Q: The target is an arginine transporter from Alphaproteobacteria, with this sequence: MKTFAFAAALAVFSVPVIEAHAGPIESACLRSDRPGASRGLCGCIQNAADLTLTRGDQKQAARFFRDPHEAQEVRQSDRRRDAAFWERYRRFGATAEAFCS

The starting binder is this nanobody, numbered sequentially along its chain: EVQLVESGGGVVQPGGSLRLSCAASGFTFSMYGMSWVRQAPGKGPEWVSSILGGRGTTLYADSVKGRFTISRDNSKNTLYLQMNSLRPEDTALYYCAKEKVSLPGLFGYSSQGTLVTVSS

In silico complex, binder last:
């Protein structure tokens, strides 16, 4: 999902820059060296993330594409915060599998 | 239907070697990262090693670095784990797992596994 700034009927202002941004998951997915990383798949995965993860969660999940070792560390962590995040990440993955496979 | 079938487990003395295989079917094998996971008696699952698609980047848990080597043969739809310098703490049920939709660290399917016992 991309966000556009509102352009109002205010004659004095230039139209605000409306930036259509790839979300953090889509961007990380497209930059990864994973086979099948295409605009279609990565966009679909981003949509699943928008339904299941907060912005902060998405930033953390995006790091896993750049540093996959971190994903395994978080998965096996005994820290309560990491365990809670991993549960949300698992739900994200289930949603992505259902929609994007 | 996704199927993963492990083989190559057995009983070996400390310092010995084993090679595990995981035959995969029901999906385009080369498109997905694959992992080995082990579960020792009375313990939770422990990630061992992963190999990504694409260039085949490999990752290892600290406990197995330098002793274990993960590899894959996409033409045979087979994942391997070469285990050298085995120790009693490596005793576990070893199973392979397929990643979900190319997402890091999420396993979409795993099977029954193959037992590795390291004892003197």
């Amino acid at each position: 999902m991309k966000t556009f700034a509102f352009a109002a009927a205010l004659a004095v202002f230039s139209v605000p820059v409306i930036e259509a941004h790839a979300g953090p998951i889509e961007s990380a997915c497209l930059r990864s060296d994973r086979p099948g990383a295409s605009r279609g798949l990565c966009g679909c995965i981003q949509n699943a993330a928008d339904l299941t993860l907060t912005r902060g969660d998405q930033k953390q999940a995006a790091r896993f594409f750049r540093d996959p070792h971190e994903a395994q560390e978080v998965r096996q962590s005994d820290r309560r915060r990491d365990a809670a995040f991993w549960e949300r990440y698992r739900r994200f993955g289930a949603t992505a599998e259902a929609f994007c496979s | 239907e996704v199927q993963l079938v492990e083989s190559g487990g057995g009983v070996v003395q400390p310092g010995g070697s084993l090679r595990l295989s995981c035959a995969a079917s029901g999906f385009t094998f080369s498109m997905y990262g694959m992992s080995w996971v082990r579960q020792a008696p009375g313990k939770g699952p422990e990630w061992v090693s992963s190999i990504l698609g694409g260039r085949g980047t490999t990752l290892y848990a600290d406990s197995v670095k330098g002793r274990f080597t993960i590899s894959r043969d996409n033409s045979k739809n087979t994942l391997y784990l070469q285990m050298n310098s085995l120790r009693p703490e490596d005793t576990a049920l070893y199973y392979c797992a397929k990643e979900k939709v190319s997402l890091p660290g999420l396993f979409g399917y795993s099977s029954q596994g193959t037992l590795v016992t390291v004892s003197s």

A: All structures and binding effects discussed here are predicted by computation, not measured in a laboratory.

Q: What does the binder substitution G105->Y do in the first round?

A: Predicted affinity stays about level. Glycine only grazes target A71, Q72, R75 and W86, whereas tyrosine rests against them and hydrogen-bonds to Q72. Binder L106 loses its packing on target W86, among other shifts, so gains and losses may cancel. The starting design remains the current lead.

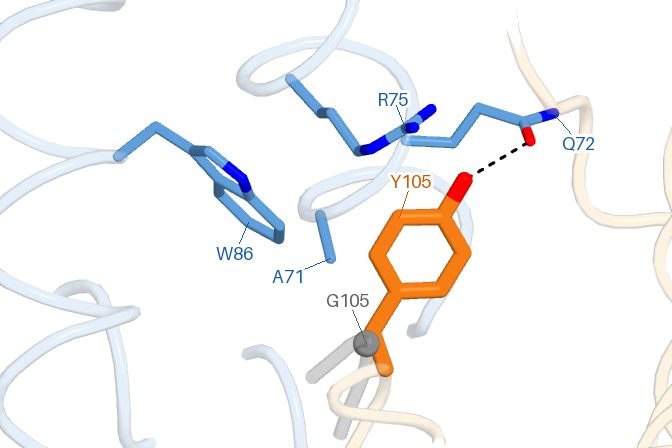
G105->Y is shown near target A71, Q72, R75 and W86, with the old side chain gray, the new one orange and target residues blue. The close-ups each come from a single predicted structure, whose polar contacts are dashed; the description keeps to bonds found in a majority of the models.

Q: What about G53->R, R55->H and K100->R together?

A: The modelled interaction gets weaker, and the set is dropped. In the current lead, binder R55 forms a salt bridge with target D33, while G53 and K100 hardly reach the target. Losing that bridge could matter, but the variant cannot be placed reliably, so its contacts are unknown.

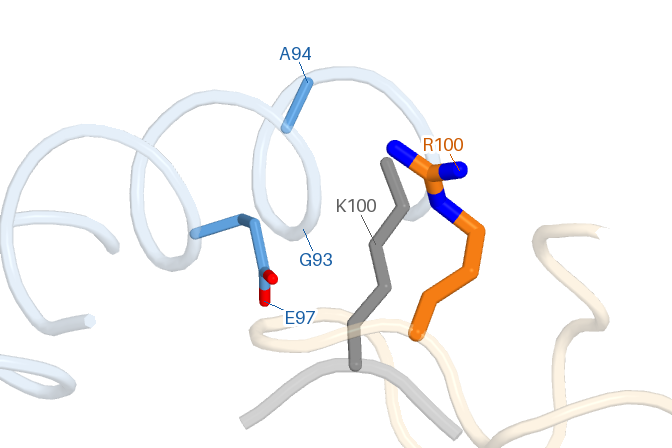
K100->R is shown near target G93, A94 and E97, with the variant laid onto the earlier design's pose.

Q: How do L52->V and G54->R fare?

A: They bring a large predicted gain and become part of the current lead. Where glycine offered little, binder R54 lies against target D33 and P35, makes a salt bridge and backbone hydrogen bonds with D33, and bonds to the backbone of target R34. Binder Y60 also gains a backbone hydrogen bond to target H69. Position 52 has only marginal contact either way, so arginine meeting an acidic loop residue is the likelier cause, though neither substitution is isolated.

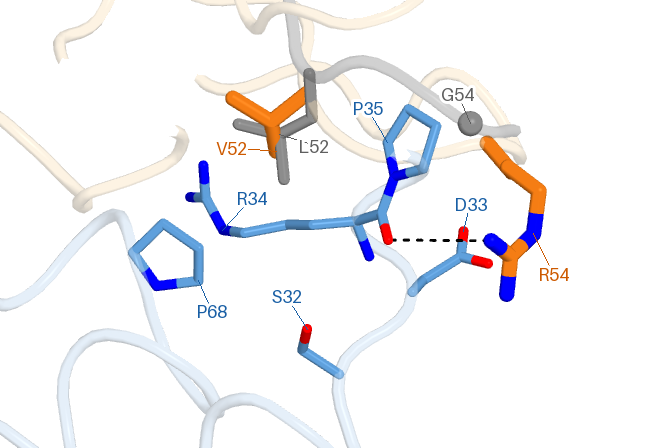
G54->R and L52->V are shown with target D33, R34, P35 and P68.

Q: What follows from M31->S, K100->S and S102->P?

A: Predicted affinity falls sharply, so none is kept. Serine 31 gives up methionine's packing on target P35, and serine 100 trades packing on target E97 for a hydrogen bond. Proline 102 reaches target L41 and I45 but loses the packing and backbone hydrogen bond with target R34. Any of these could contribute.

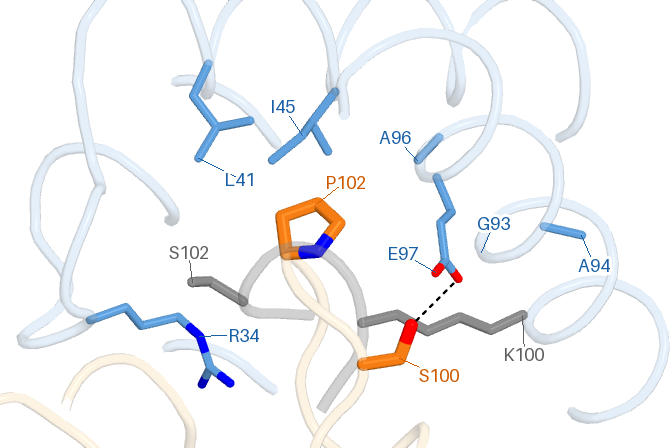
S102->P and K100->S are shown with target R34, L41, I45 and E97.

Q: And R54->Q, R55->N and G105->N?

A: The result is a large predicted loss, and the current lead stands. Both salt bridges to target D33 vanish: binder Q54 keeps only a backbone-to-backbone bond, and N55 scarcely reaches it. Binder N105 bonds to the backbone of target P68 and contacts A71, but such additions apparently cannot replace the arginines.

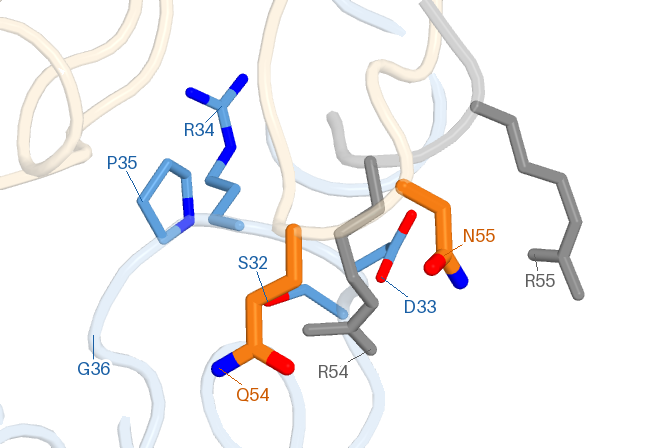
R54->Q and R55->N are shown beside target D33, R34 and P35.

Q: What does V101->L do alone?

A: Predicted affinity rises, and L101 is carried forward. Valine sits against target E97, and the longer leucine also reaches A96 on the same helix. That added nonpolar contact seems to outweigh the loss of binder R55's salt bridge and of binder R54's bond to the target R34 backbone.

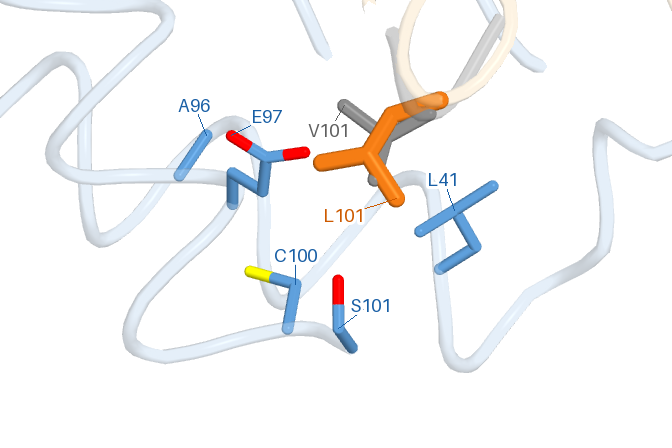
V101->L is shown with target L41, A96 and E97.

Q: What if L101->V is paired with F107->Y?

A: The modelled interaction weakens, so the current lead is unchanged. Valine leaves target A96 for L41 and S101 and makes a backbone bond to target E97, while binder K100 loses a salt bridge to that glutamate. Tyrosine keeps phenylalanine's packing on target R75 and adds a hydrogen bond to Q72. Given the previous round, the return to valine is the likelier cost.

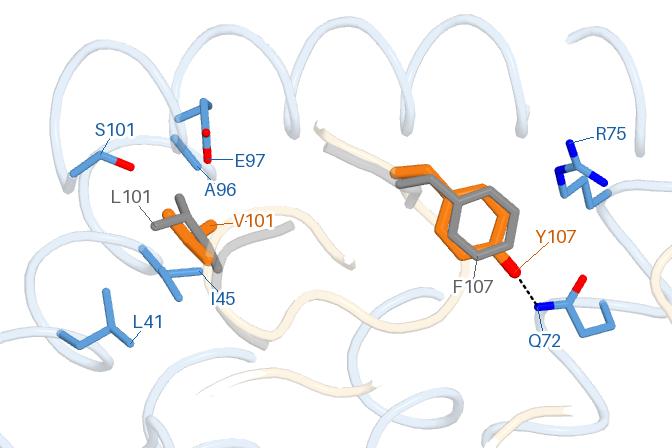
L101->V and F107->Y are shown with target L41, Q72, R75, A96 and E97.

Q: How does V52->S turn out?

A: Predicted affinity falls steeply, and valine stays. Binder V52 only brushes target R34 and P68, and serine makes no lasting contact, so direct contacts explain little. However, backbone hydrogen bonds are lost from binder R54 and R55 to target D33, and from binder Y60 to target H69. Valine may support the shape of this binder loop.

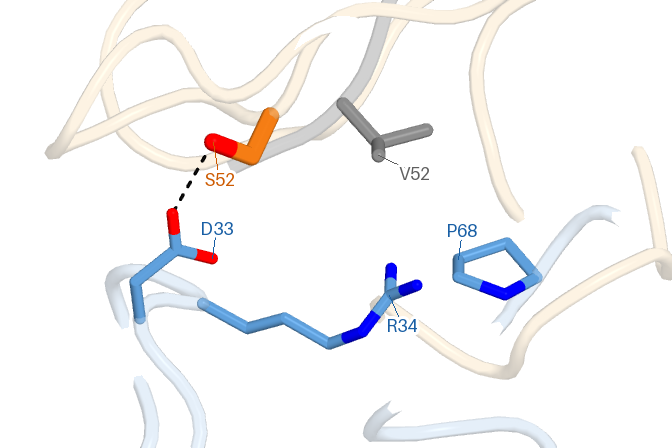
V52->S is shown near target D33, R34 and P68.

Q: What comes of K100->L, S102->L and F107->Y?

A: The modelled interaction gets stronger, making this the current lead. Binder S102 rested only on target R34. Leucine fills a largely nonpolar pocket lined by target C29, R34, G36, A37, L41, I45 and F65, and its backbone bonds to R34. Binder L100 gives up lysine's salt bridge to target E97 but lies against G93 and E97, while binder Y107 again bonds to target Q72. Filling the pocket is a plausible driver, although the round cannot apportion credit.

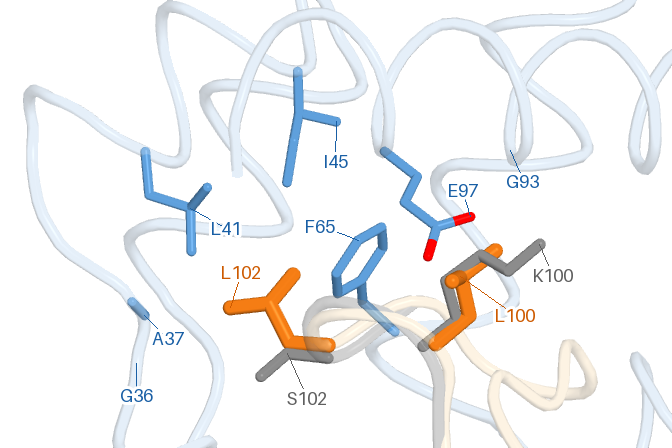
S102->L and K100->L are shown with target G36, A37, L41, I45, F65, G93 and E97.

Q: What is the effect of R54->Y, L100->N and Y107->W?

A: It is a large predicted loss, and the set is discarded. Binder Y54 and W107 preserve most of their predecessors' contacts, although position 54 loses its charge and a hydrogen bond to target D33. Polar N100 no longer lies against target G93 and E97, and binder L102 loses target C29 and F65. The cost may be spread across several sites.

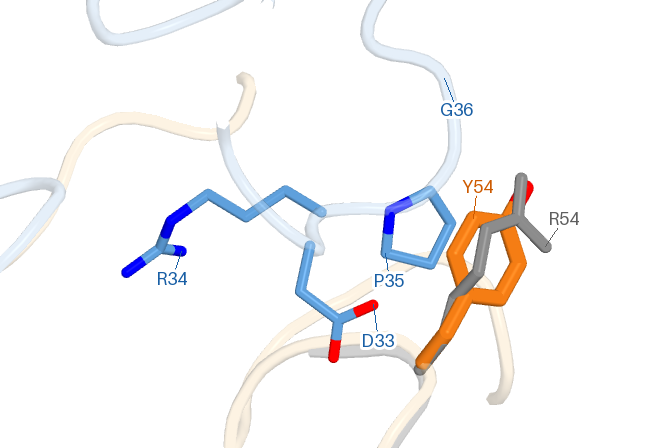
R54->Y is shown beside target D33, R34, P35 and G36.

Q: And R54->V with G105->Q?

A: The modelled interaction becomes much weaker, so neither is adopted. Binder V54 still contacts target D33 and P35, but lacks arginine's charge and a hydrogen bond to D33. Unlike glycine, binder Q105 settles against target P68, A71 and Q72 and bonds to Q72, yet binder L102 again loses target C29 and F65. Either substitution could be responsible.

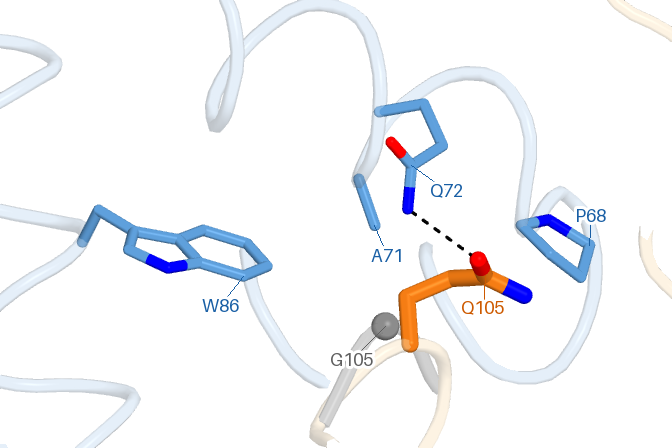
G105->Q is shown with target P68, A71, Q72 and W86.

Q: What happens with R54->Y and L101->S?

A: Predicted affinity falls a long way, and the current lead holds. Tyrosine again forfeits a hydrogen bond to target D33. Binder S101 exchanges leucine's packing on target I45 and A96 for hydrogen bonds to E97, and neighbouring binder L100 and L102 lose packing too. Polar bonds seem a poor replacement for nonpolar contact here, though position 54 may share the blame.

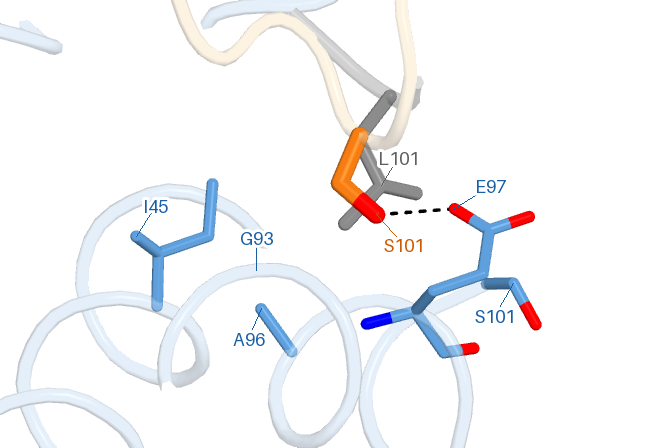
L101->S is shown with target I45, A96 and E97.

Q: How about M31->S, L100->S and L101->V?

A: There is a predicted loss, so these are set aside. The smaller side chains surrender packing: position 31 on target P35, position 100 on target G93 and E97, and position 101 on target I45 and A96. Binder S100 and V101 instead make backbone bonds to target R34, and binder L102 loses part of its pocket, suggesting that the loop shifts.

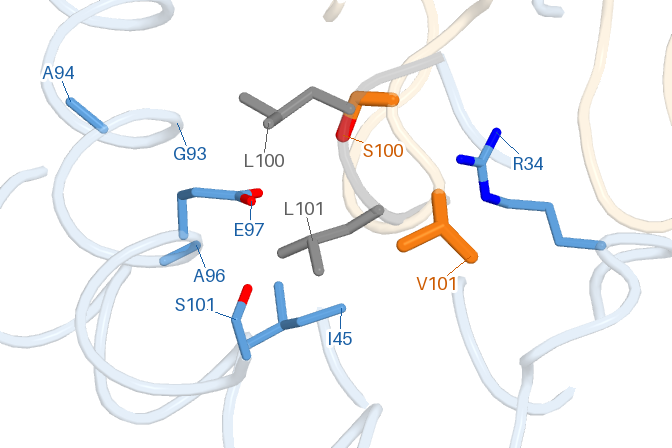
L101->V and L100->S are shown with target R34, I45, G93, A96 and E97.

Q: What do R55->G and L100->A do?

A: They weaken the modelled interaction greatly and are not retained. Glycine loses arginine's packing and backbone bond with target D33, and alanine hardly reaches target E97. Binder W47, R54 and Y60 lose backbone hydrogen bonds as well. A more flexible loop and a shorter side chain at 100 could both contribute.

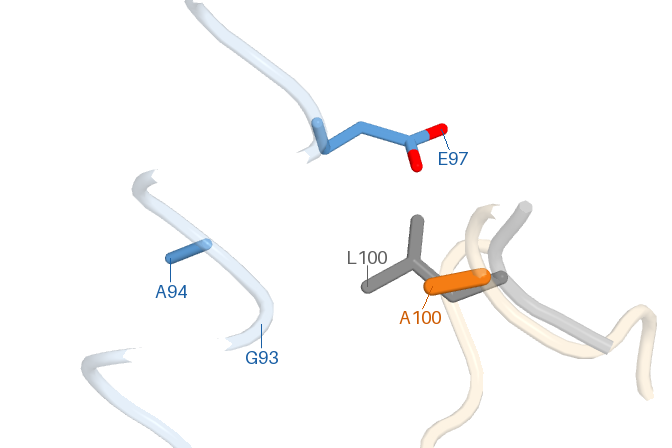
L100->A is shown near target G93, A94 and E97.

Q: Where do V52->L, R54->G and R55->G leave the design?

A: Predicted affinity drops far below that of the current lead, which stays. Binder L52 now leans on target R34, but the glycines abandon the arginines' contacts with target D33, and binder L102 loses packing on target C29, R34 and I45. Releasing D33 probably accounts for much of the loss.

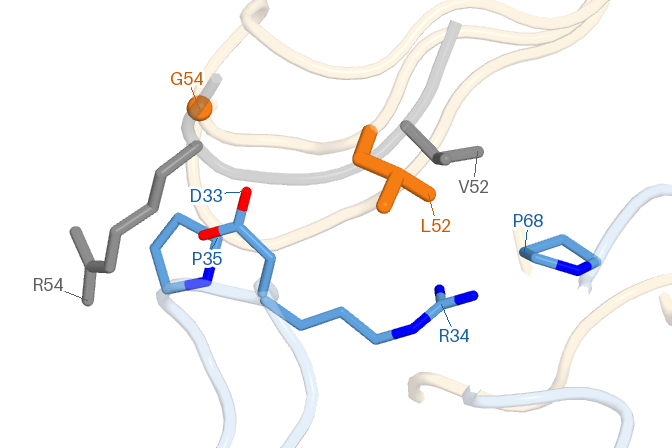
R54->G and V52->L are shown with target D33, R34, P35 and P68.

Q: And V52->I, R55->G and L100->S?

A: This round gives a large predicted loss and is not carried forward. Binder I52 lacks even valine's faint contact, G55 lets go of target D33, and S100 swaps packing on target G93 and E97 for a backbone bond to target R34. Binder R54 and Y60 also lose backbone bonds, as they do with V52->S, so a disturbed loop is one possible explanation.

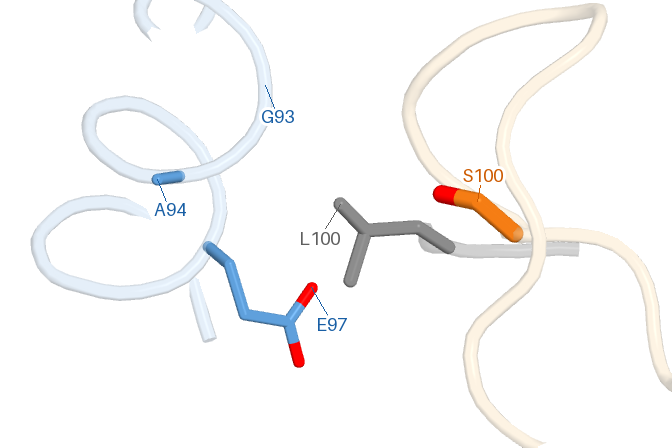
L100->S is shown near target G93, A94 and E97.

Q: Which design is best overall?

A: It is the design from round nine, carrying L52->V, G54->R, K100->L, V101->L, S102->L and F107->Y. Its predicted affinity is far above that of the start, and its interface is modelled with confidence.

Its sequence is: EVQLVESGGGVVQPGGSLRLSCAASGFTFSMYGMSWVRQAPGKGPEWVSSIVGRRGTTLYADSVKGRFTISRDNSKNTLYLQMNSLRPEDTALYYCAKELLLLPGLYGYSSQGTLVTVSS

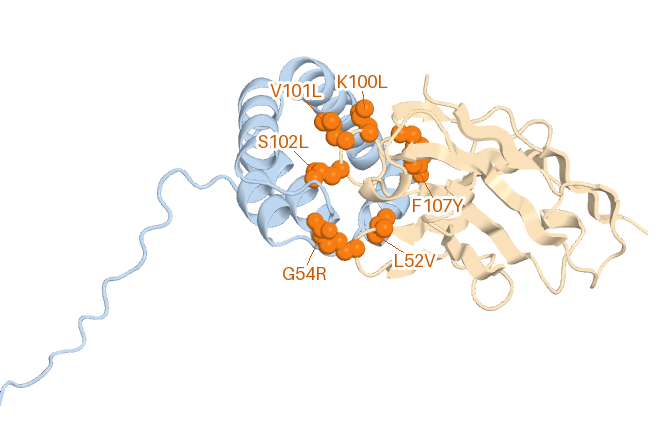
The whole final complex is shown with the target pale blue, the binder pale orange and side chains that differ from the start as orange spheres.

Q: What does this target want from a binder?

A: The predictions favor arginines at binder 54 and 55 against the target loop around D33, with valine at 52 apparently supporting them. They also favor leucines at binder 100 to 102, covering target G93, A96 and E97 and filling the pocket by target L41, I45 and F65. Tyrosine at binder 107 fits target Q72 and R75, though its own benefit is unproven.

Unchanged binder residues carry much of the rest. M31 meets target P35, while W47, L59 and Y60 engage the target helix from P68 to Q76. Binder E99 pairs with target R34, and binder L103, P104 and L106 cover a surface rich in aromatic residues.

The predictions argue against serine at binder 52, valine in place of L101, removing the arginines, and small polar residues at 31, 100 or 101, although most of that evidence comes from combined substitutions. Larger side chains at binder 105 add contacts without any predicted gain, so a new contact should always be weighed against those lost around it.